Editing a Minibinder Against an OsmC Family Protein

The target is an OsmC family protein from Bacteroidota, possibly a single domain of it.

Target sequence: MDYEHQYHVGATWDELRKGTLHSDELSQKIEVATPPPFPGGMENIWSPEHFFVAAVNSCLMTTFLAIAEHSKLEFKSFHCNARGKLERVDGKYMMSTIELHPVVEIMHESDREKAERILDKSEAACLISNSIKSSVHMHPVIALASELN

Starting binder sequence: SQEIKERMAELAEELADIVGQHELALMYYGLEELVRDGSDENVLDTAKSEIDLAEETYKEYGIKDKKKEKRRKELMKELKRLYRKLYRKVYQ

In silico complex, binder last:
């Protein structure tokens, strides 16, 4: 049979526009609140919008890590800044686009094209990006580790 | 030997596209990139264990579609044959 797996997450209201995300599968809990641009928004707390963008962003990273491991790509670091855009599309507000800006520090210049291909495969293979309506756009940078010091 | 490695990479890519389980697909994408630009010796040193790991992982998940399973078996057989061909060219 085809592989399937379930992920269990609960959300509990705490106060005002804030609550807690939790799971019996996980030891840590995460605060969540309505973000400042909305009525009743709360400062300095993760929001559903932040988690949505983070899901795509972290999926790119973990997909890259898996492919890089099996390809034996040697790299020093991976970083990715991401932005999500909330706007009206066909009369409904939604997260329309997500921009991803990964930077991979490679150890050997000869691996530059390999790292670029792995990032491209990672974007295409990301389960979260394939599961959402948002358009996901990647703007990769490959740098040689000595150049960033 | 570059022609052998290029064909191995093509086979790994097709394997990645045909398997239905995500982690297995990522393993084959990794294998594709491992063989595409690797030296003959590096490919021989590392690709065998990745091929074996992918086969072991496949046993857990499988492919239910009989046409896809037949194709997977054909691709894997050819991939292993090319690995052995590369081995002979390097270590004959």
């Amino acid at each position: 049979m085809d592989y399937e797996h379930q992920y269990h997450v609960g959300a509990t209201w705490d106060e005002l526009r804030k609550g807690t995300l939790h799971s019996d599968e996980l030891s840590q809990k995460i605060e969540v609140a309505t973000p400042p641009p909305f009525p009743g928004g709360m400062e300095n707390i993760w929001s559903p919008e932040h988690f949505f963008v983070a899901a795509v962003n972290s999926c790119l990273m973990t997909t890259f890590l898996a492919i890089a491991e099996h390809s034996k790509l040697e790299f020093k670091s991976f970083h990715c800044n991401a932005r999500g855009k909330l706007e009206r599309v066909d009369g409904k507000y939604m997260m329309s686009t997500i921009e991803l800006h990964p930077v991979v520090e490679i150890m050997h210049e000869s691996d530059r094209e390999k790292a670029e291909r792995i990032l491209d495969k990672s974007e295409a293979a990301c389960l979260i990006s394939n599961s959402i309506k948002s358009s996901v756009h990647m703007h990769p940078v490959i740098a040689l580790a000595s150049e960033l010091n | 030997s570059q022609e052998i490695k290029e064909r191995m990479a093509e086979l790994a890519e097709e394997l990645a596209d045909i398997v239905g389980q995500h982690e297995l697909a990522l393993m084959y994408y990794g294998l594709e990139e491992l063989v595409r630009d690797g030296s003959d010796e590096n490919v021989l040193d590392t690709a065998k264990s990745e091929i074996d790991l992918a086969e072991e992982t496949y046993k857990e998940y499988g492919i239910k579609d009989k046409k896809k399973e037949k194709r997977r078996k054909e691709l894997m057989k050819e991939l292993k044959r090319l690995y052995r061909k590369l081995y002979r060219k390097v270590y004959q």

All structures and binding effects here are computed rather than measured, so however plausible, they remain predictions.

What does Glu50Tyr do to the starting binder, our first reference? Glu50, in the binder's third helix, hydrogen-bonds to target His70 and forms a salt bridge with target Lys72. The mutant is superior by the score and becomes the reference. Tyr50 has no lasting contact with the target, but binder Glu23 now hydrogen-bonds to His70, binder Glu33 reaches target Ser71, and binder Asp37 switches its salt bridge from target Arg117 to Lys114. The gain may come from this resettling of the interface.

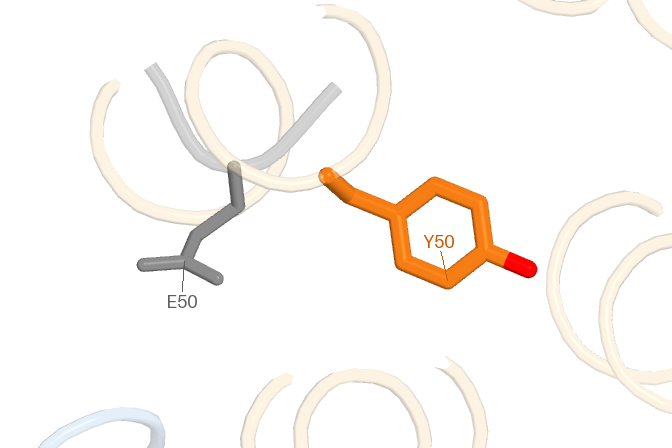
Glu50Tyr with the old binder laid onto the new pose, old side chain gray and new orange; target residues, blue in these close-ups, are too distant to be drawn here. In every panel, a dashed line is a polar contact in that particular model; only those that persist from model to model count as bonds in the text.

How do Leu26Asn and Thr46Tyr fare together? Leu26, in the binder's second helix, rests against target Thr63, Ala66 and Ile67, while Thr46, in the third, hydrogen-bonds to the backbone of target His70. The pair is computed to be strongly unfavorable. Asn26 loses Thr63, and Tyr46 gives up the hydrogen bond and leans on target Lys72. A polar amide on a largely nonpolar patch and a lost hydrogen bond could each be costly.

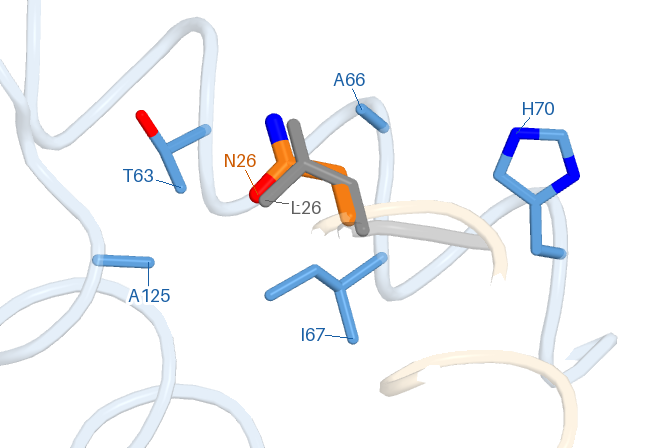
Leu26Asn beside target Thr63, Ala66, Ile67, His70 and Ala125.

What happens with Gly62Asp? This binder loop glycine makes a backbone-to-backbone hydrogen bond with target Met1. By the score, the mutant is far inferior. Asp62 only grazes Met1, and the hydrogen bond is gone. Glycine allows backbone angles that other residues resist, so the loop may need it to keep its shape.

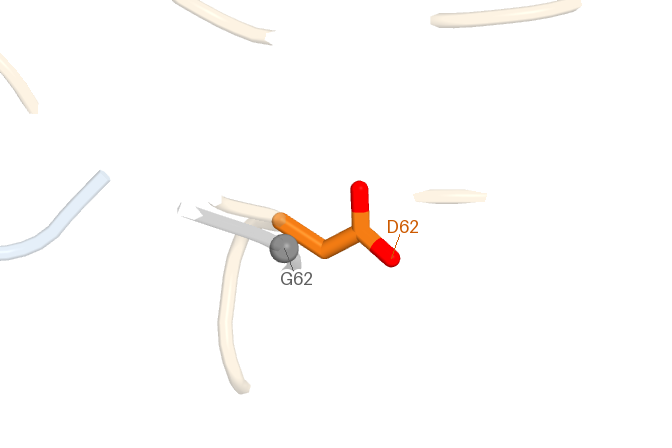
Gly62Asp with the old binder laid onto the new pose and no target residue near enough to draw.

What about Leu26Phe with Glu32Ala? Leu26 sits on the target's Thr63, Ala66 and Ile67 patch, and Glu32, on the same binder helix, forms a salt bridge with target Lys121. The computed effect is highly unfavorable. Phe26 touches the same three residues, but Ala32 reaches nothing, and binder Glu33 also loses its bridge to Lys121. Lost charge pairing is a plausible cause, though the bulkier ring may contribute.

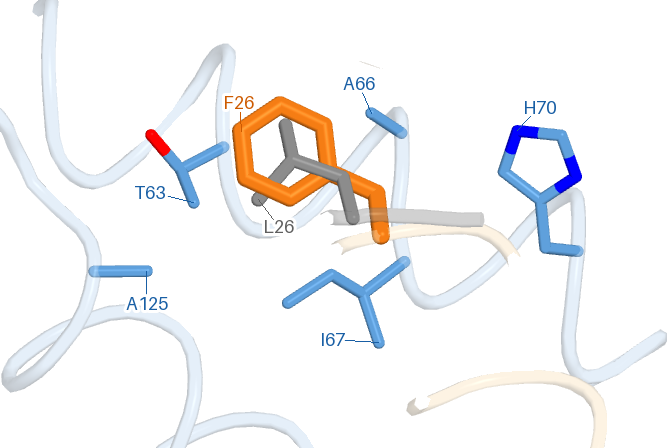
Leu26Phe with target Thr63, Ala66, Ile67, His70 and Ala125.

How does the binder respond to Glu32Trp and Glu33Asp? Both glutamates pair with target Lys121, and Glu33 also bridges to target Arg117 and lies against Ser71, Lys114 and Ile118. This mutant is much inferior to the reference by the score. Trp32 lies on Lys121 but cannot pair with its charge, while the shorter Asp33 bridges to Lys114 and Arg117 and hydrogen-bonds to Ser71. Binder Glu13 picks up Lys121, which perhaps fails to make up for the two original bridges. Neither edit can be blamed alone.

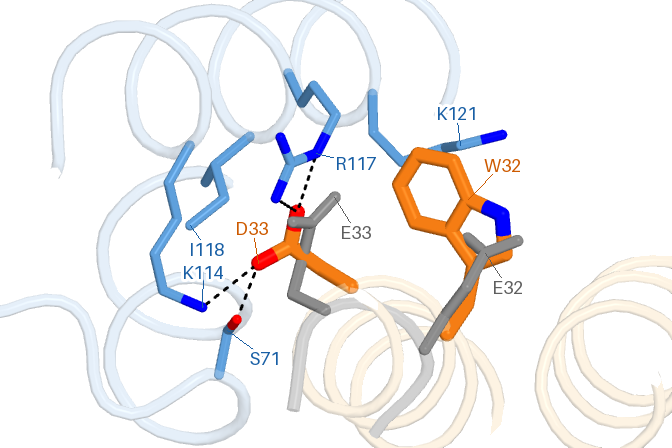
Glu32Trp and Glu33Asp among target Ser71, Lys114, Arg117, Ile118 and Lys121.

What follows from Val43Phe and Ser49Lys? Both positions are in the binder's third helix, and neither old residue has a steady contact with the target. The pair is computed to be favorable, and the new reference carries both edits along with Tyr50. Phe43 stays off the target, and Lys49 comes near target Lys72, a like charge. Binder Tyr61 regains a contact with target Tyr3, while Leu26 loses target Ala66. These contacts hardly explain the gain, which may arise within the binder and cannot be assigned to either edit.

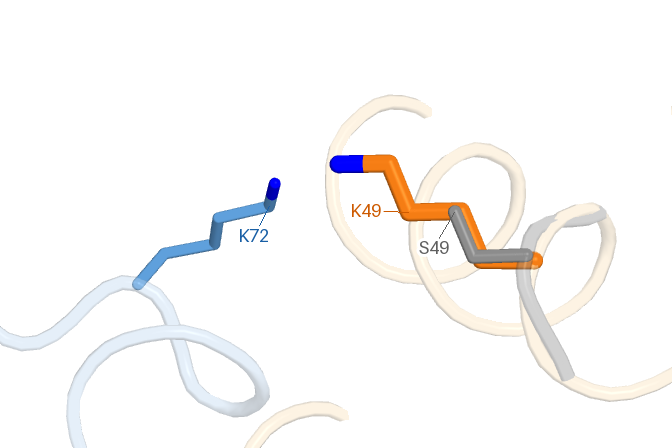
Ser49Lys near target Lys72.

Does Tyr58Glu make a difference? Tyr58, late in the binder's third helix, has no regular partner on the target. The edit proves very unfavorable in the computation. Glu58 has no partner either, but binder Glu23 loses its hydrogen bond to target His70, and binder Glu33 slips off target Ser71 and Lys114. The aromatic ring may support the binder's own fold and so position the interface indirectly.

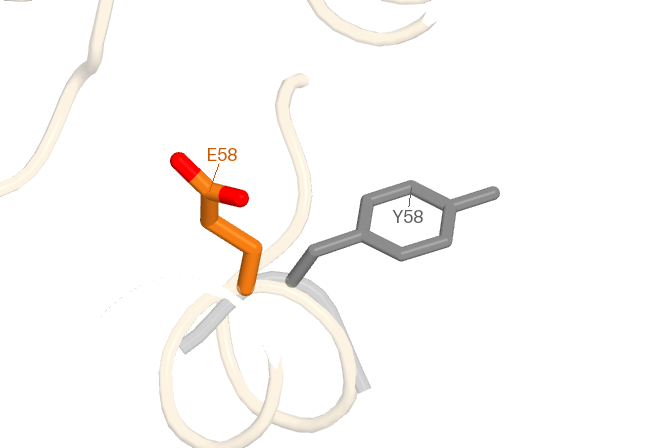
Tyr58Glu with the old binder laid onto the new pose and no target residue within drawing range.

What is the effect of Leu26Met with Glu33Ser? In the reference, Leu26 touches target Thr63 and Ile67, and Glu33 bridges to target Arg117 and Lys121. The result is inferior by a wide margin in the score. Met26 keeps both contacts and adds target Ala66, whereas Ser33 merely brushes target Ser71 and Lys114. The loss of two salt bridges is the likelier cause, although the methionine is not tested alone.

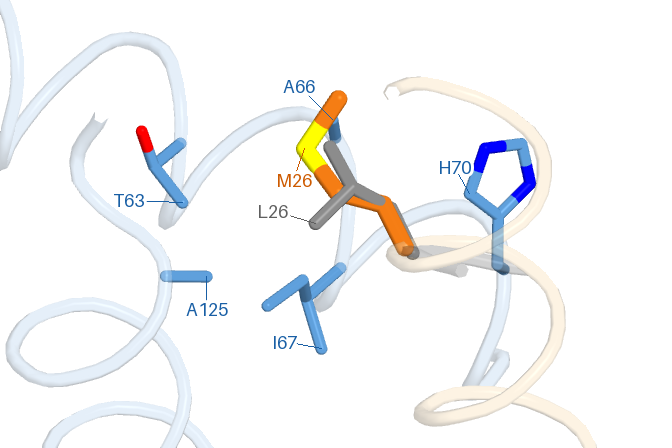
Leu26Met against target Thr63, Ala66, Ile67, His70 and Ala125.

What does reversing a charge with Lys49Glu do? Binder Lys49 lies close to the likewise positive target Lys72. The reversal is computed to be sharply unfavorable. Glu49 forms no salt bridge with Lys72 or any other steady target contact, and the hydrogen bond from binder Glu23 to target His70 disappears. One possibility is that an acid here repels the binder's own Asp45 and Asp52, each about a helical turn away, as neither serine nor lysine would.

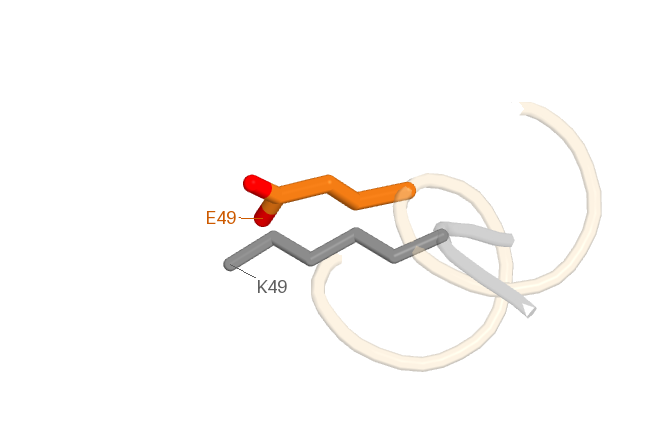
Lys49Glu with the old binder laid onto the new pose and no target residue close enough to show.

How do His22Tyr and Leu26Glu compare with the reference? His22, early in the binder's second helix, rests on target Ala125 and Leu127, and Leu26 on target Thr63 and Ile67. The score rates the mutant inferior. Tyr22 keeps only Leu127, and Glu26 trades Thr63 for Ala66. A charge on this mostly nonpolar surface is probably costly, but the pair does not separate that from the tyrosine's effect.

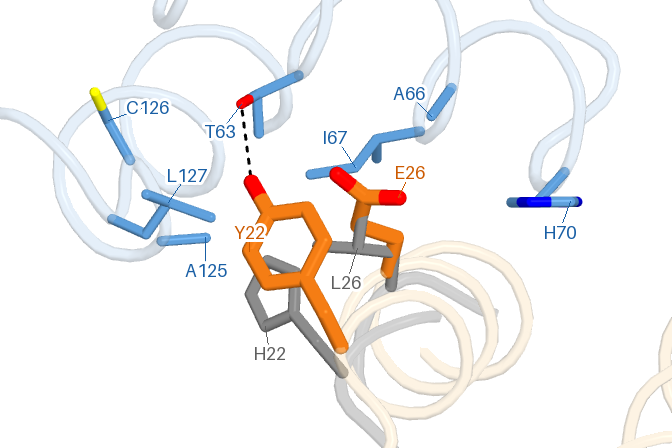
His22Tyr and Leu26Glu with target Thr63, Ala66, Ile67, His70, Ala125, Cys126 and Leu127.

What comes of His22Ile with Asp37Tyr? His22 meets target Ala125 and Leu127, and Asp37, at the other end of that binder helix, forms a salt bridge with target Lys114. The combination is computed to be severely unfavorable. The binder can no longer be placed reliably on the target, so no new contacts can be read. Removing a ring at one end and a charge at the other may loosen the whole helix.

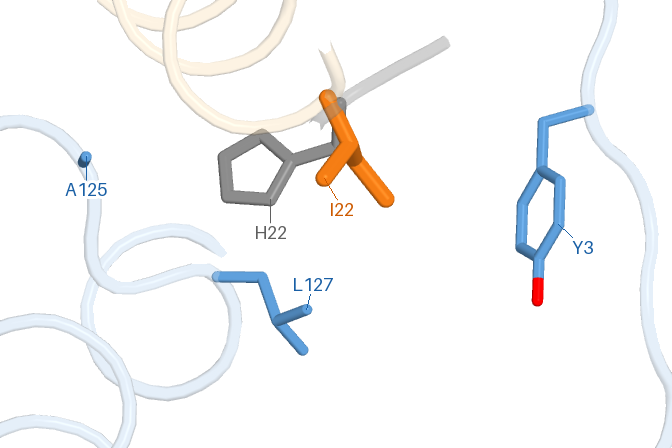
His22Ile with target Tyr3, Ala125 and Leu127.

What does Leu26Glu do on its own? Again the leucine being replaced lies against target Thr63 and Ile67. The single mutant is inferior by the score, much as it is alongside Tyr22. Glu26 touches target Ala66 and Ile67, loses Thr63 and finds no charged partner. This suggests that the patch prefers a nonpolar side chain, and that this edit could account for the earlier pair's decline.

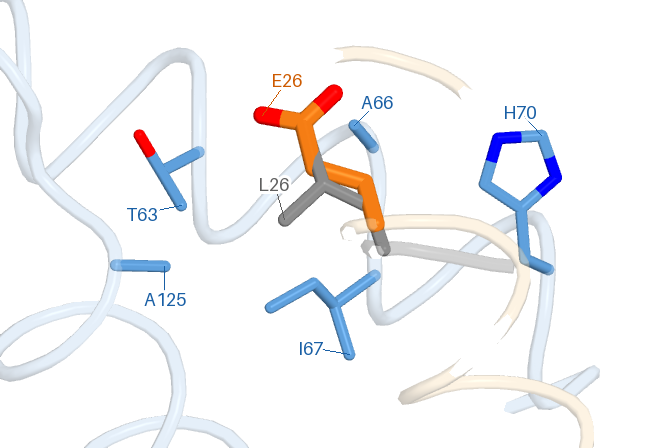
Leu26Glu facing target Thr63, Ala66, Ile67, His70 and Ala125.

How do Ala9Met and Asn42His turn out? Ala9, in the binder's first helix, has no steady target contact, and Asn42, in the third, touches target Lys72. By the score the mutant is about level with the reference, which stays in place. Met9 remains off the target and His42 keeps the Lys72 contact, so each new residue seems to fill the old role.

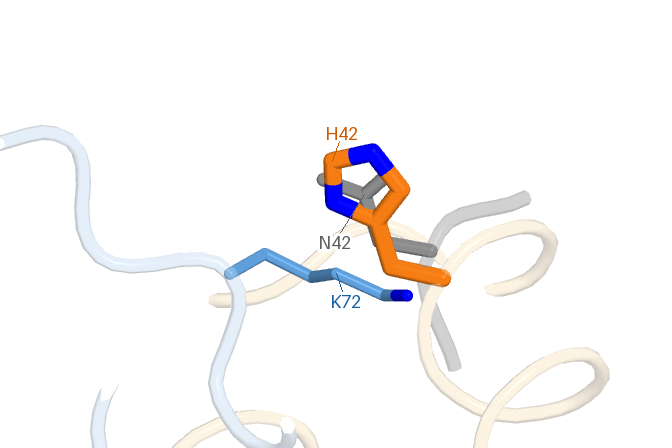
Asn42His next to target Lys72.

And His22Phe? The binder's histidine ring lies on target Ala125 and Leu127. This edit is computed to be roughly neutral and is not carried forward. Phe22 keeps both contacts, which suggests that a flat ring serves this nonpolar spot with or without histidine's nitrogens.

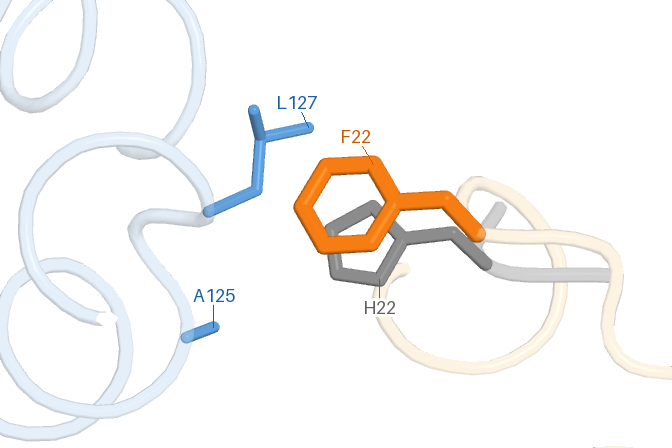
His22Phe on target Ala125 and Leu127.

What does Gln21Asp bring? Gln21, in the loop before the binder's second helix, only skims target Tyr3. The score is essentially unchanged, and so is the reference. Asp21 and binder Thr57 both settle against Tyr3, but extra contact at this edge apparently counts for little.

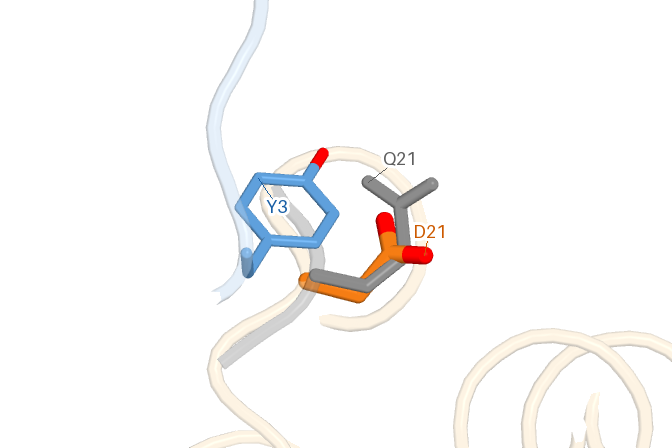
Gln21Asp beside target Tyr3.

Where do Gly30Gln and Asn42Gln lead? Gly30, midway along the binder's second helix, lightly touches target Ile67, His70 and Ser71, and Asn42 lies against target Lys72. The score places this mutant far below the reference, and its position on the target is too uncertain to give contacts. Glutamine probably lacks room where glycine lets the helices approach closely. Position 42 accepts histidine, which points toward position 30 without isolating it.

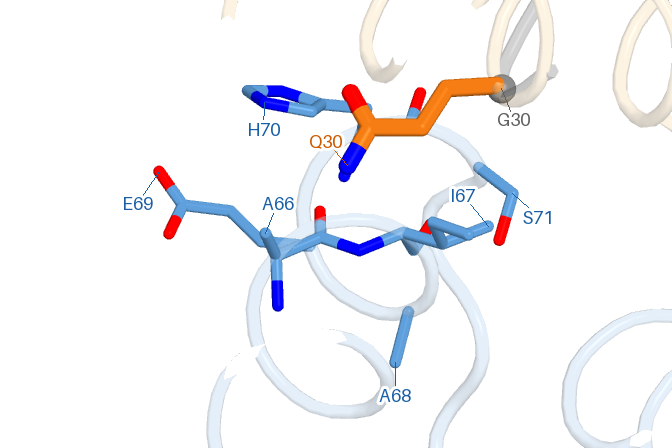
Gly30Gln, with the mutant laid onto the earlier design's pose, beside target Ala66, Ile67, Ala68, Glu69, His70 and Ser71.

What is the outcome of Glu23Leu? Glu23, in the binder's second helix, hydrogen-bonds to target His70. The edit is computed to be unfavorable. Leucine's side chain cannot hydrogen-bond and finds no steady contact instead, so the lost bond is the likely cost.

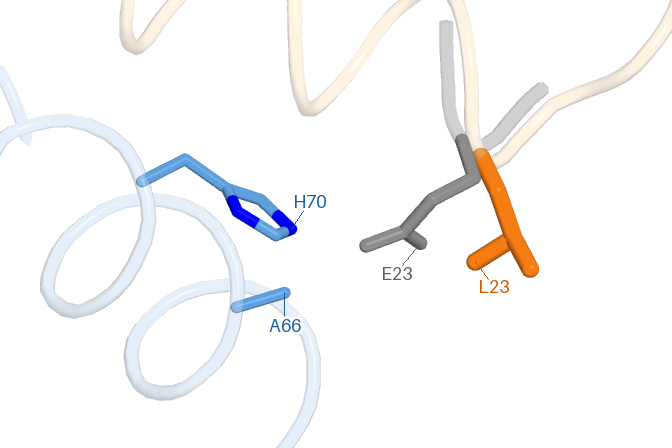
Glu23Leu near target Ala66 and His70.

The best design overall carries Val43Phe, Ser49Lys and Glu50Tyr. It is far superior to the starting binder by the score, and its interface is predicted with confidence.

Final binder sequence: SQEIKERMAELAEELADIVGQHELALMYYGLEELVRDGSDENFLDTAKKYIDLAEETYKEYGIKDKKKEKRRKELMKELKRLYRKLYRKVYQ

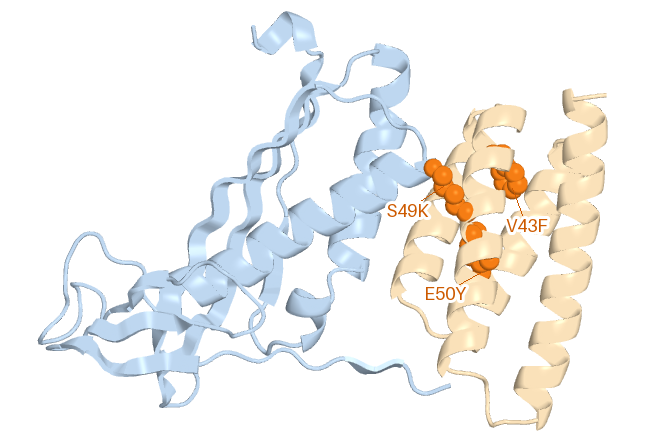
The whole final complex, with the target pale blue, the binder pale orange and the side chains that differ from the start as orange spheres.

For this target, the predictions favor an interface carried mainly by the binder's second helix. They favor histidine or phenylalanine at position 22 against target Ala125 and Leu127, leucine at 26 against Thr63 and Ile67, and a hydrogen-bonding glutamate at 23 for His70. Judging from paired edits, they also favor glycine at 30, threonine at 46 for the backbone of target His70, and acids at 32, 33 and 37 facing target Lys114, Arg117 and Lys121.

Away from that core, the predictions favor keeping binder Gly62 and Tyr58, with Tyr50 and the Phe43 and Lys49 pair, although none of those three new residues grips the target directly. They weigh against acids at 26, 49, 58 and 62, against removing the salt bridges, and probably against bulk at 30.